# Editing an antibody Fv against a PqqD family protein

The target, a PqqD family protein from Eubacteriales: MHMPNCFYIDGVKSLIFRQEENCYITFDPINLEFIRLNYIGAEILYCISLNMSYDKMVDYFIEKYCIESDIVKKDIIQFLDGYSCNVLIQEKLSELNFNTILGINI

The starting Fv, numbered sequentially along VH and along VL: VH: EVQLQQSGAELVRPGALVKLSCKASGFTIRGEFMHWVKQRPEQGLELIGWIFPQIGFTIYDPKFQDKASITADTSSNTAYLQLSSLTSEDTAVYYCARNPDSSSGYWGQGTTLTVSS VL: DIKMTQSPSSMSASLGESVTITCKASRDIDNFLSWYQQKPWKSPKTLIYYTDDLEDGVPSRFSGSGSGQDYSLTISSLESDDTATYYCLQGKADPFTFGSGTKLELK

In silico complex, binder last:
Amino acid sequence: MHMPNCFYIDGVKSLIFRQEENCYITFDPINLEFIRLNYIGAEILYCISLNMSYDKMVDYFIEKYCIESDIVKKDIIQFLDGYSCNVLIQEKLSELNFNTILGINI
Amino acid sequence: EVQLQQSGAELVRPGALVKLSCKASGFTIRGEFMHWVKQRPEQGLELIGWIFPQIGFTIYDPKFQDKASITADTSSNTAYLQLSSLTSEDTAVYYCARNPDSSSGYWGQGTTLTVSS
Amino acid sequence: DIKMTQSPSSMSASLGESVTITCKASRDIDNFLSWYQQKPWKSPKTLIYYTDDLEDGVPSRFSGSGSGQDYSLTISSLESDDTATYYCLQGKADPFTFGSGTKLELK
């Protein structure tokens, strides 16, 4: 899958992503700030923008990067838990079956 | 070749409305952040705001929020800046720019607006 | 709004010298700092983005540095073509804000 120069995730407030050399810049529409994301974090969010389910995303990263399933799962969870704008995509994450692994037990 | 061609100089009276254009060639504005910048000699450079045309999302500097309206037409590959209730303080050069703070930064040639009673 | 304090407001220097222009932000801007060159009657030209990354086609005698709140543009081996006004811009938080500019004249 080829990463685009720009993409967005629909929601209550849409999230916009722009490629900048070896990373992405995301706009935080709550705080009106720009944040740098590493390439892998941006790729996770791009998969979400394409409506890729959690299980399909795990399979995609295993196949593309030749990494063990447990490591891929941990990395996805860690990224999404730490992503400052995750609250804006919670409904989409639930629709894509991420709610069984993220913040539901809080 | 990347180009941003801005509309010609404007001479208008106070209270009027003006719409400035910025036509892109060599790239599509659909996936870019298009900015508008005001310059007065004594005031330097001020960002008015920007638009992400693909979804029509805009951000304005609060001091321009009641003065300026930024729009884009992806079919004509053109960004627009509309200024209303013009006063002498709106006399300036106005620039459009693609991603001015990035590796793909590019600036138009500017449009001079003169508001004269 | 993030205030950008740029200094000096003007300077003179000789061909072949090096000069440094500084910008101080009112808070940490995480290296979201750009530098622009503007010649009379011309639009600004991006020189450096993200603190120290040169725009394509910009000579390597232009360099940027800094972090947090404190940033600098250094122009080494000055040429006559470098006579211009230089601006910084913070791109961390909207509204983006420019420094007041530094007018560079060659003696």
């Amino acid at each position: 899958m080829h990463m685009p120069n720009c993409f967005y995730i629909d929601g209550v407030k849409s999230l916009i992503f722009r490629q900048e050399e070896n990373c992405y810049i995301t706009f935080d529409p709550i705080n009106l700030e720009f944040i740098r994301l590493n390439y892998i974090g941006a790729e996770i969010l791009y998969c979400i923008s394409l409506n890729m389910s959690y299980d399909k995303m795990v399979d995609y990263f295993i196949e593309k990067y030749c990494i063990e399933s447990d490591i891929v799962k941990k990395d996805i969870i860690q990224f999404l838990d730490g992503y400052s704008c995750n609250v804006l995509i919670q409904e989409k994450l639930s629709e894509l079956n991420f709610n069984t692994i993220l913040g539901i037990n809080i | 070749e990347v180009q941003l061609q801005q509309s010609g100089a404007e001479l208008v009276r106070p209270g009027a409305l003006v719409k400035l254009s910025c036509k892109a060639s060599g790239f599509t504005i659909r996936g870019e952040f298009m900015h508008w910048v005001k310059q007065r000699p004594e005031q330097g450079l001020e960002l008015i705001g920007w638009i992400f045309p693909q979804i029509g999302f805009t951000i304005y500097d609060p001091k321009f929020q009641d003065k300026a309206s930024i729009t884009a037409d992806t079919s004509s590959n053109t960004a627009y800046l509309q200024l209303s209730s013009l006063t002498s303080e709106d006399t300036a050069v106005y620039y459009c720019a693609r991603n001015p703070d990035s590796s793909s930064g590019y600036w138009g040639q500017g449009t001079t607006l003169t508001v004269s009673s | 709004d993030i205030k950008m304090t740029q200094s000096p407001s003007s300077m003179s220097a000789s061909l072949g010298e090096s000069v440094t222009i500084t910008c101080k932000a009112s808070r940490d801007i995480d290296n979201f700092l750009s530098w622009y060159q503007q010649k009379p009657w011309k639009s600004p030209k991006t020189l450096i983005y993200y603190t120290d990354d040169l725009e394509d086609g910009v000579p390597s005698r232009f360099s940027g540095s800094g972090s947090g709140q404190d940033y600098s543009l250094t122009i080494s081996s000055l040429e006559s073509d470098d006579t211009a006004t230089y601006y910084c811009l913070q791109g961390k938080a909207d509204p983006f804000t420019f420094g007041s500019g530094t007018k560079l004249e060659l003696k």

Every structure here is predicted, and every binding outcome is computed from those structures rather than measured.

## Contacts with target Y8, R18, E33 and F34

Q: Should VH Q54N with VL K92Y be avoided?

A: Yes, predicted binding drops sharply from the starting design, the current lead. In CDR-H2, VH Q54 rests against target Y8, while in CDR-L3, VL K92 touches target E33 and hydrogen-bonds to the F34 backbone. The edits shorten the first and remove the second's charge, but no reliable pose emerges to show which matters.

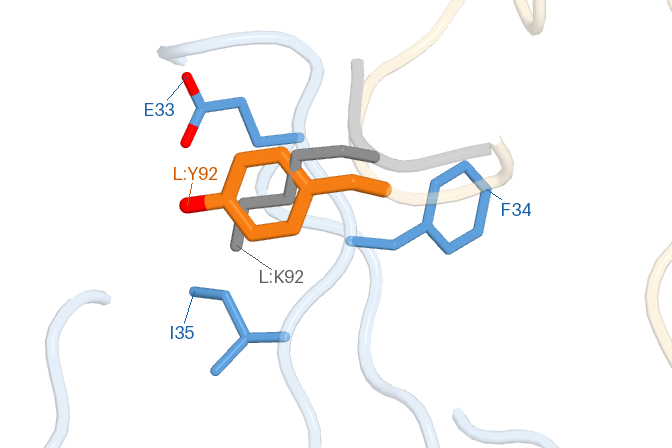
VL K92Y overlaid on the earlier pose near target E33, F34 and I35, with the old side chain gray, the new one orange and target residues blue. Throughout, dashed lines are the polar contacts of just the one model drawn; the text goes by what most predictions agree on, which may be fewer bonds.

Q: How does VH N99Q with VL R27Y compare with the current lead?

A: Its predicted affinity falls far short. VH N99 (CDR-H3) lies against target R18, and VL R27 (CDR-L1) forms a salt bridge with target E33. Glutamine adds length and tyrosine cannot pair charges. Either might hurt, though the variant's placement is uncertain.

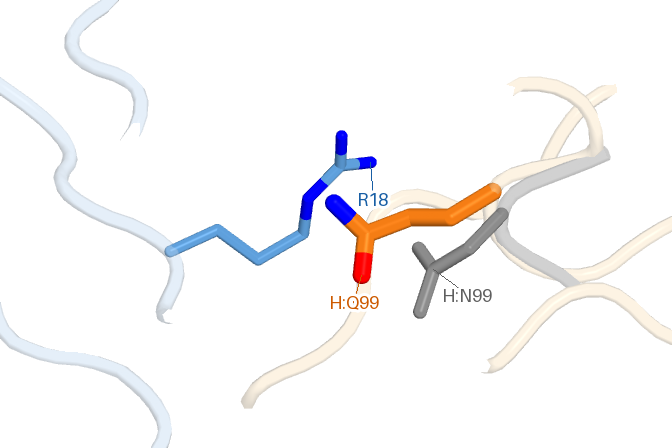
VH N99Q overlaid on the earlier pose beside target R18.

Q: Any binding benefit from VH N99V with VL F96Y?

A: None; the pair is a large predicted liability, with no dependable pose. Valine removes a polar group beside target R18. Tyrosine adds a hydroxyl where VL F96, in CDR-L3, meets target F34, possibly a poor fit for that nonpolar contact.

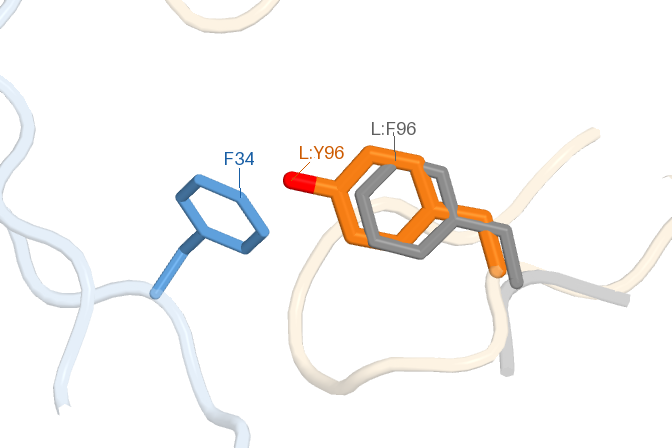
VL F96Y overlaid on the earlier pose beside target F34.

## The aromatic patch and its charged border

Q: Does VH W50V with VL Y49E improve or worsen binding?

A: It greatly worsens predicted binding and leaves the pose unresolved. VH W50 (CDR-H2) covers target F27 and F34, a span valine probably cannot fill. Framework residue VL Y49 touches target E20 and hydrogen-bonds to E21, where another glutamate could be repelled.

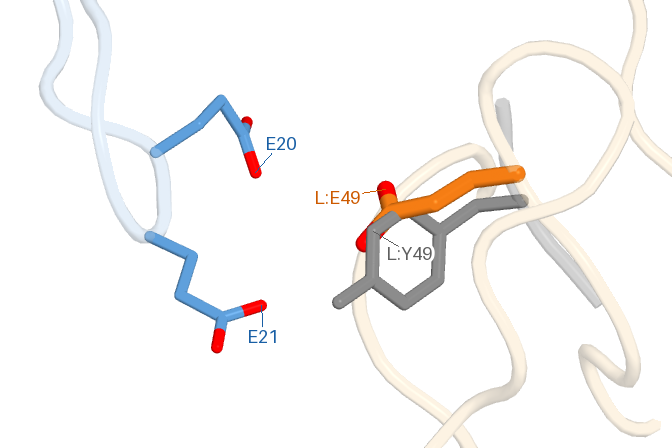
VL Y49E with target E20 and E21.

Q: Should VH D101R with VL F32V be avoided?

A: Yes, modelled binding drops steeply, without a trustworthy pose. VH D101 (CDR-H3) only grazes target R18, but arginine would bring like charges together. VL F32 (CDR-L1) spreads over target I25, F34, I35 and R36, likely too much surface for valine.

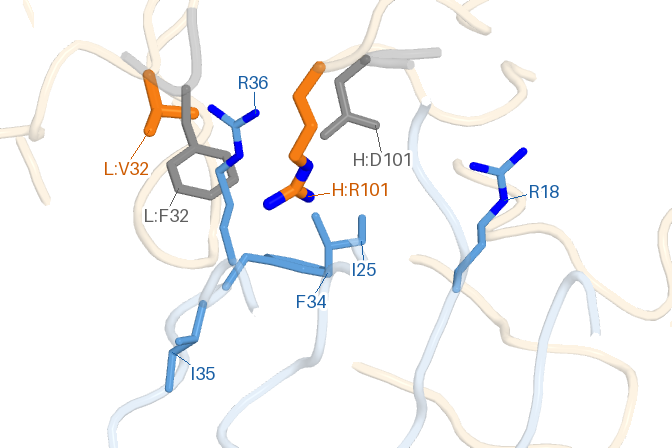
VL F32V and VH D101R with target R18, I25, F34, I35 and R36.

Q: How does VH I59L with VL Y50D compare with the current lead?

A: It falls far behind in predicted affinity. VH I59 (CDR-H2) touches target F27, and VL Y50 (CDR-L2) lies against target R36. Leucine stays hydrophobic and aspartate could attract arginine, so shape may matter more than charge, but no credible pose confirms this.

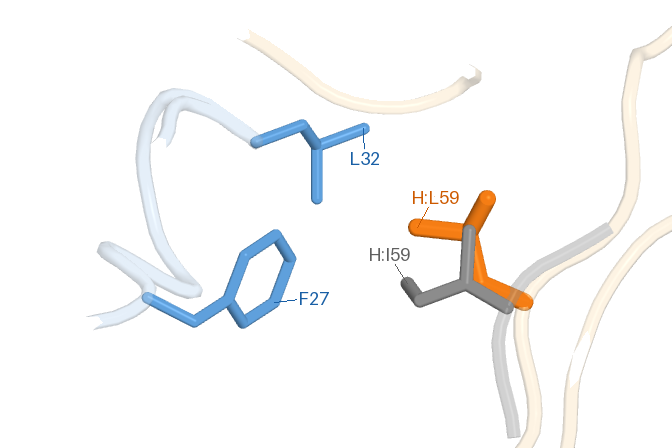
VH I59L overlaid on the earlier pose near target F27 and L32.

## CDR-H2 and the third loops

Q: Any binding benefit from VH I55Y with VH S103H?

A: None; the predicted loss is large and the pose uncertain. VH I55 (CDR-H2) sits against target Y8 and I16, and VH S103 (CDR-H3) hydrogen-bonds to target E20. Both edits introduce rings that may crowd these sites.

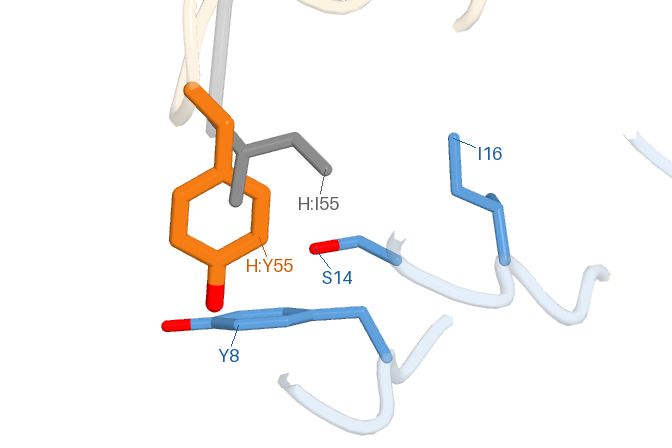
VH I55Y overlaid on the earlier pose near target Y8, S14 and I16.

Q: Does VH I55V with VL F96Y improve or worsen binding?

A: It worsens predicted binding greatly, again with no settled pose. Valine trims the side chain facing target Y8 and I16. VL F96Y has now appeared in two much weaker variants, which casts suspicion on a hydroxyl near target F34 without isolating it.

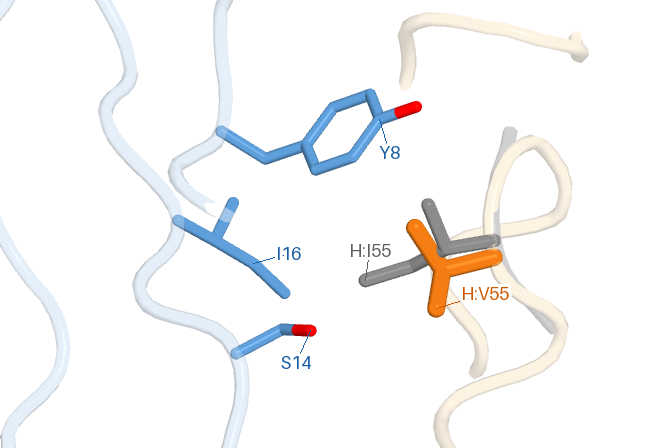
VH I55V overlaid on the earlier pose near target Y8, S14 and I16.

Q: Should VH S102K with VL D94V be avoided?

A: No, the pair boosts predicted binding and becomes the current lead. In CDR-H3, VH S102 only brushes target R18 and E20, whereas lysine's long stem lies against R18, I25 and F34. In CDR-L3, VL V94 keeps the backbone hydrogen bond to target L32 and adds packing on F27 and L32. Both plausibly bury more hydrophobic surface.

Elsewhere, VL D30 gains a salt bridge and backbone hydrogen bond with target R36, VL Y50 moves from R36 to E20, and VL Y49 loses its hold on E20 and E21.

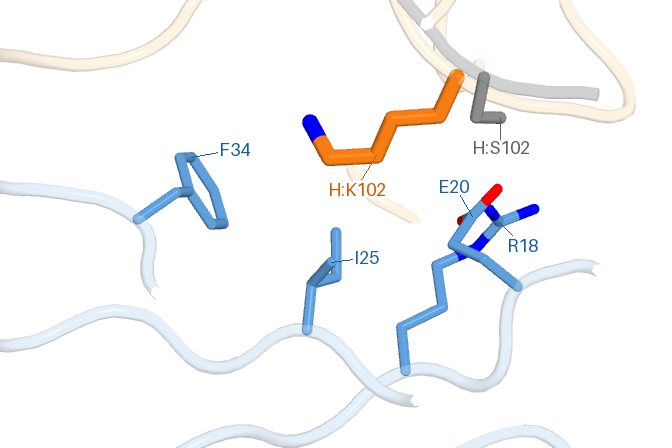
VH S102K with target R18, E20, I25 and F34.

Q: How does VH W50L with VH I55H compare with the current lead?

A: It falls short in predicted affinity. VH H55 still meets target Y8 and I16, but VH L50 loses tryptophan's contacts with target F27 and F34. New hydrogen bonds from VH G31 to target R18 and VH Q54 to target Y8 apparently do not compensate.

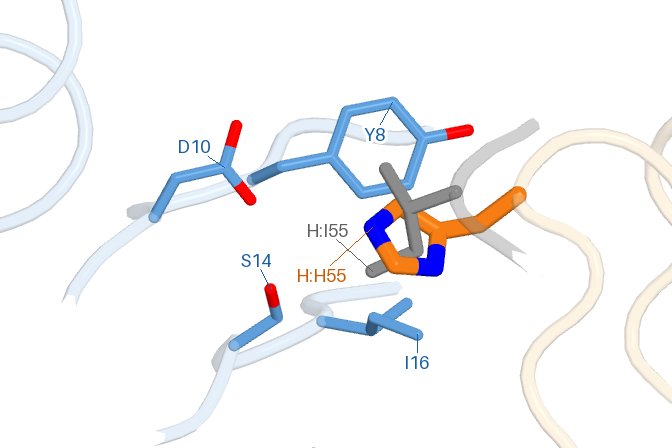
VH I55H with target Y8, D10, S14 and I16.

Q: Any binding benefit from VH F52W with VL V94L?

A: None; it is a major predicted liability. In CDR-H2, VH W52 adds target F7 and Y8 to phenylalanine's C6 and I16, but VH Q54 leaves Y8. VL L94 keeps target F27 and the backbone bond while losing its packing on L32, and VL F32 leaves target I35. The new shapes may displace their neighbours.

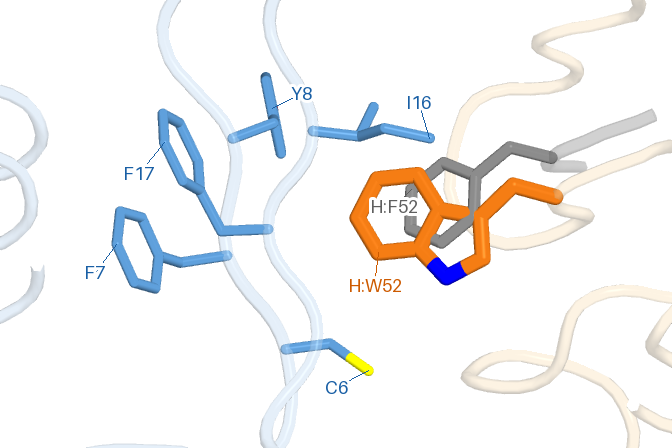
VH F52W with target C6, F7, Y8, I16 and F17.

## Around target F34 and the acidic edge

Q: Does VH I55V with VL F32I improve or worsen binding?

A: It worsens modelled binding considerably. VH V55 retains target Y8 and I16, while VL I32 keeps target F34 and R36 but loses I25 and I35. The missing ring is the likelier cause, and VL Y49 regaining its hydrogen bond to target E21 brings no rescue.

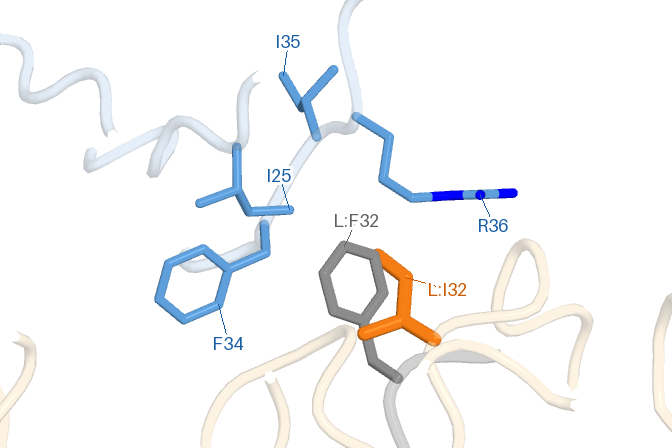
VL F32I with target I25, F34, I35 and R36.

Q: Should VH W50Y with VH S103H be avoided?

A: Yes, predicted binding drops heavily. VH Y50 reaches target F34 but not F27. In the current lead, VH S103 hydrogen-bonds to both target R18 and E20, whereas histidine merely skims E20 and E21. VH F33 and VH K102 also lose target F34, suggesting wider loosening.

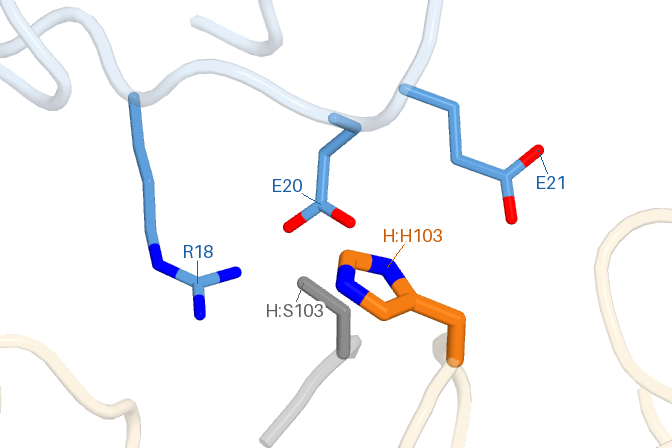
VH S103H with target R18, E20 and E21.

Q: How does VL Y49N with VL V94I compare with the current lead?

A: It trails in predicted affinity. VL Y49 is by now only faintly touching target E20 and E21, and asparagine makes no lasting contact. VL I94 preserves valine's contacts with target F27 and L32. These small differences do not explain the decline.

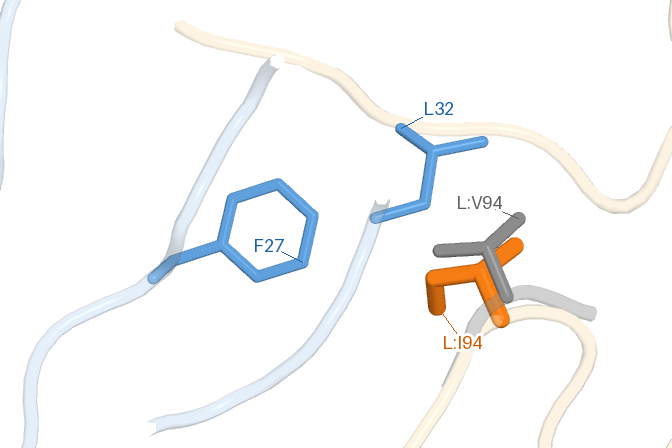
VL V94I with target F27 and L32.

Q: Any binding benefit from VH F33I with VL F32V?

A: None; the predicted penalty is large, and no convincing pose forms. VH F33 (CDR-H1) spans target I16, R18 and F34, and VL F32 also touches F34. Shrinking both rings probably leaves this central patch poorly covered.

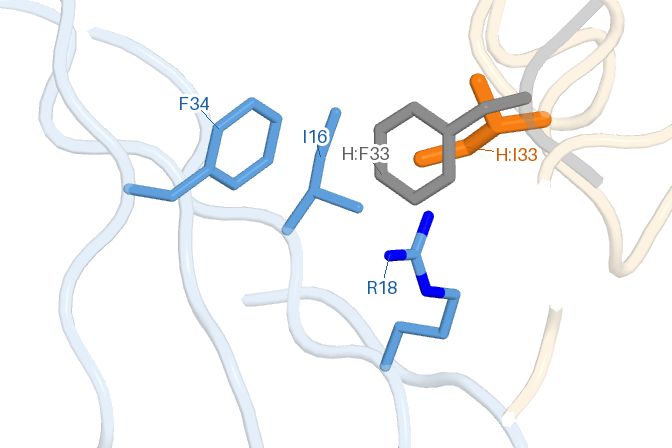
VH F33I with target I16, R18 and F34.

Q: Does VH S103R with VL V94L improve or worsen binding?

A: It worsens predicted binding greatly, despite a new salt bridge from VH R103 to target E21. Arginine keeps the backbone bonds to target R18 and E20 but loses serine's side-chain bonds, and VH F33 leaves target F34. VL L94 retains valine's contacts this time, though it cannot be cleared of blame.

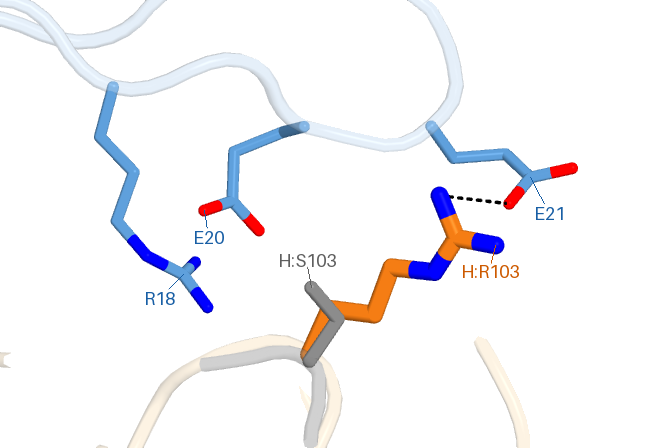
VH S103R with target R18, E20 and E21.

## The lysines and the first loops

Q: Should VH K102S with VL K92Y be avoided?

A: Yes, predicted binding drops. VH S102 hydrogen-bonds to target R18 but gives up lysine's packing on R18, I25 and F34. VL Y92 hydrogen-bonds to target E33, keeping just the backbone-to-backbone link with F34. VH F33 also loses target F34, and VL D30 loses target R36. This fits a useful role for either lysine.

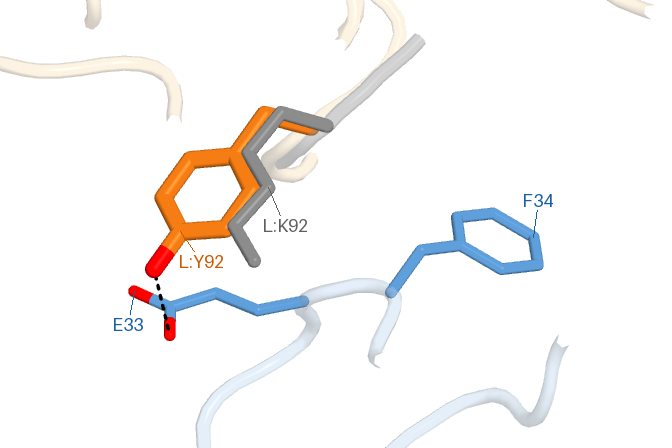
VL K92Y with target E33 and F34.

Q: How does VH G31D with VL D30A compare with the current lead?

A: It outperforms it in predicted affinity and takes its place. In CDR-H1, VH D31 rests against target C6, which glycine hardly reaches. In CDR-L1, VL A30 gives up the salt bridge and backbone bond to target R36, and VL Y50 returns from target E20 to R36. The new packing may outweigh an exposed charge pair, but neither edit is tested alone.

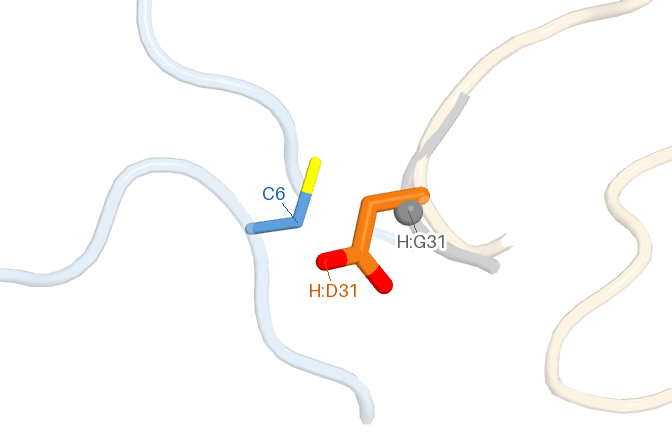
VH G31D with target C6.

## What the target wants

The best design overall carries VH G31D, VH S102K, VL D30A and VL D94V: VH: EVQLQQSGAELVRPGALVKLSCKASGFTIRDEFMHWVKQRPEQGLELIGWIFPQIGFTIYDPKFQDKASITADTSSNTAYLQLSSLTSEDTAVYYCARNPDKSSGYWGQGTTLTVSS VL: DIKMTQSPSSMSASLGESVTITCKASRDIANFLSWYQQKPWKSPKTLIYYTDDLEDGVPSRFSGSGSGQDYSLTISSLESDDTATYYCLQGKAVPFTFGSGTKLELK

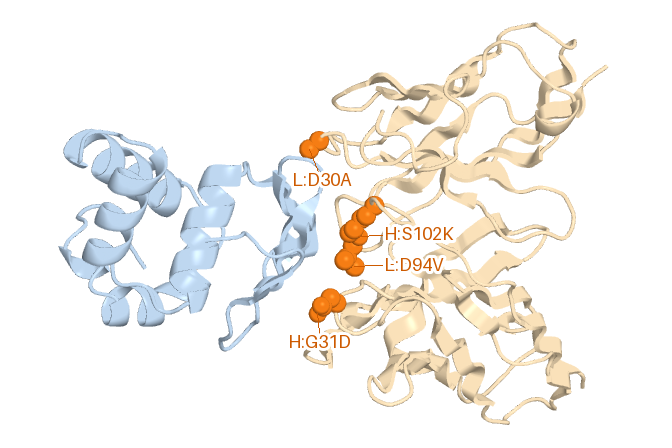
The whole final complex, with the target pale blue, the binder pale orange and side chains that differ from the start as orange spheres.

The predictions favor broad rings around target I16, I25, F27 and F34: VH F33, VH W50, VL F32 and VL F96. The long stem of VH K102 and the compact, hydrophobic VL V94 extend that coverage. VH F52, I55, F57 and I59 line the stretch from target C6 to F27, with VH D31 beside C6 and VH Q54 beside Y8.

Around this core, the models favor a small hydrogen-bonding serine at VH 103 for target R18 and E20, positive VL R27 and K92 for target E33, and VL Y50 against target R36. Backbone bonds from VL 92 and 94 hold target F34 and L32.

They disfavor shrinking the central rings, adding a hydroxyl at VL 96, enlarging VH 52, VH 103 or VL V94, and trading packing for salt bridges. Because all edits come in pairs, each preference for a single position remains an inference.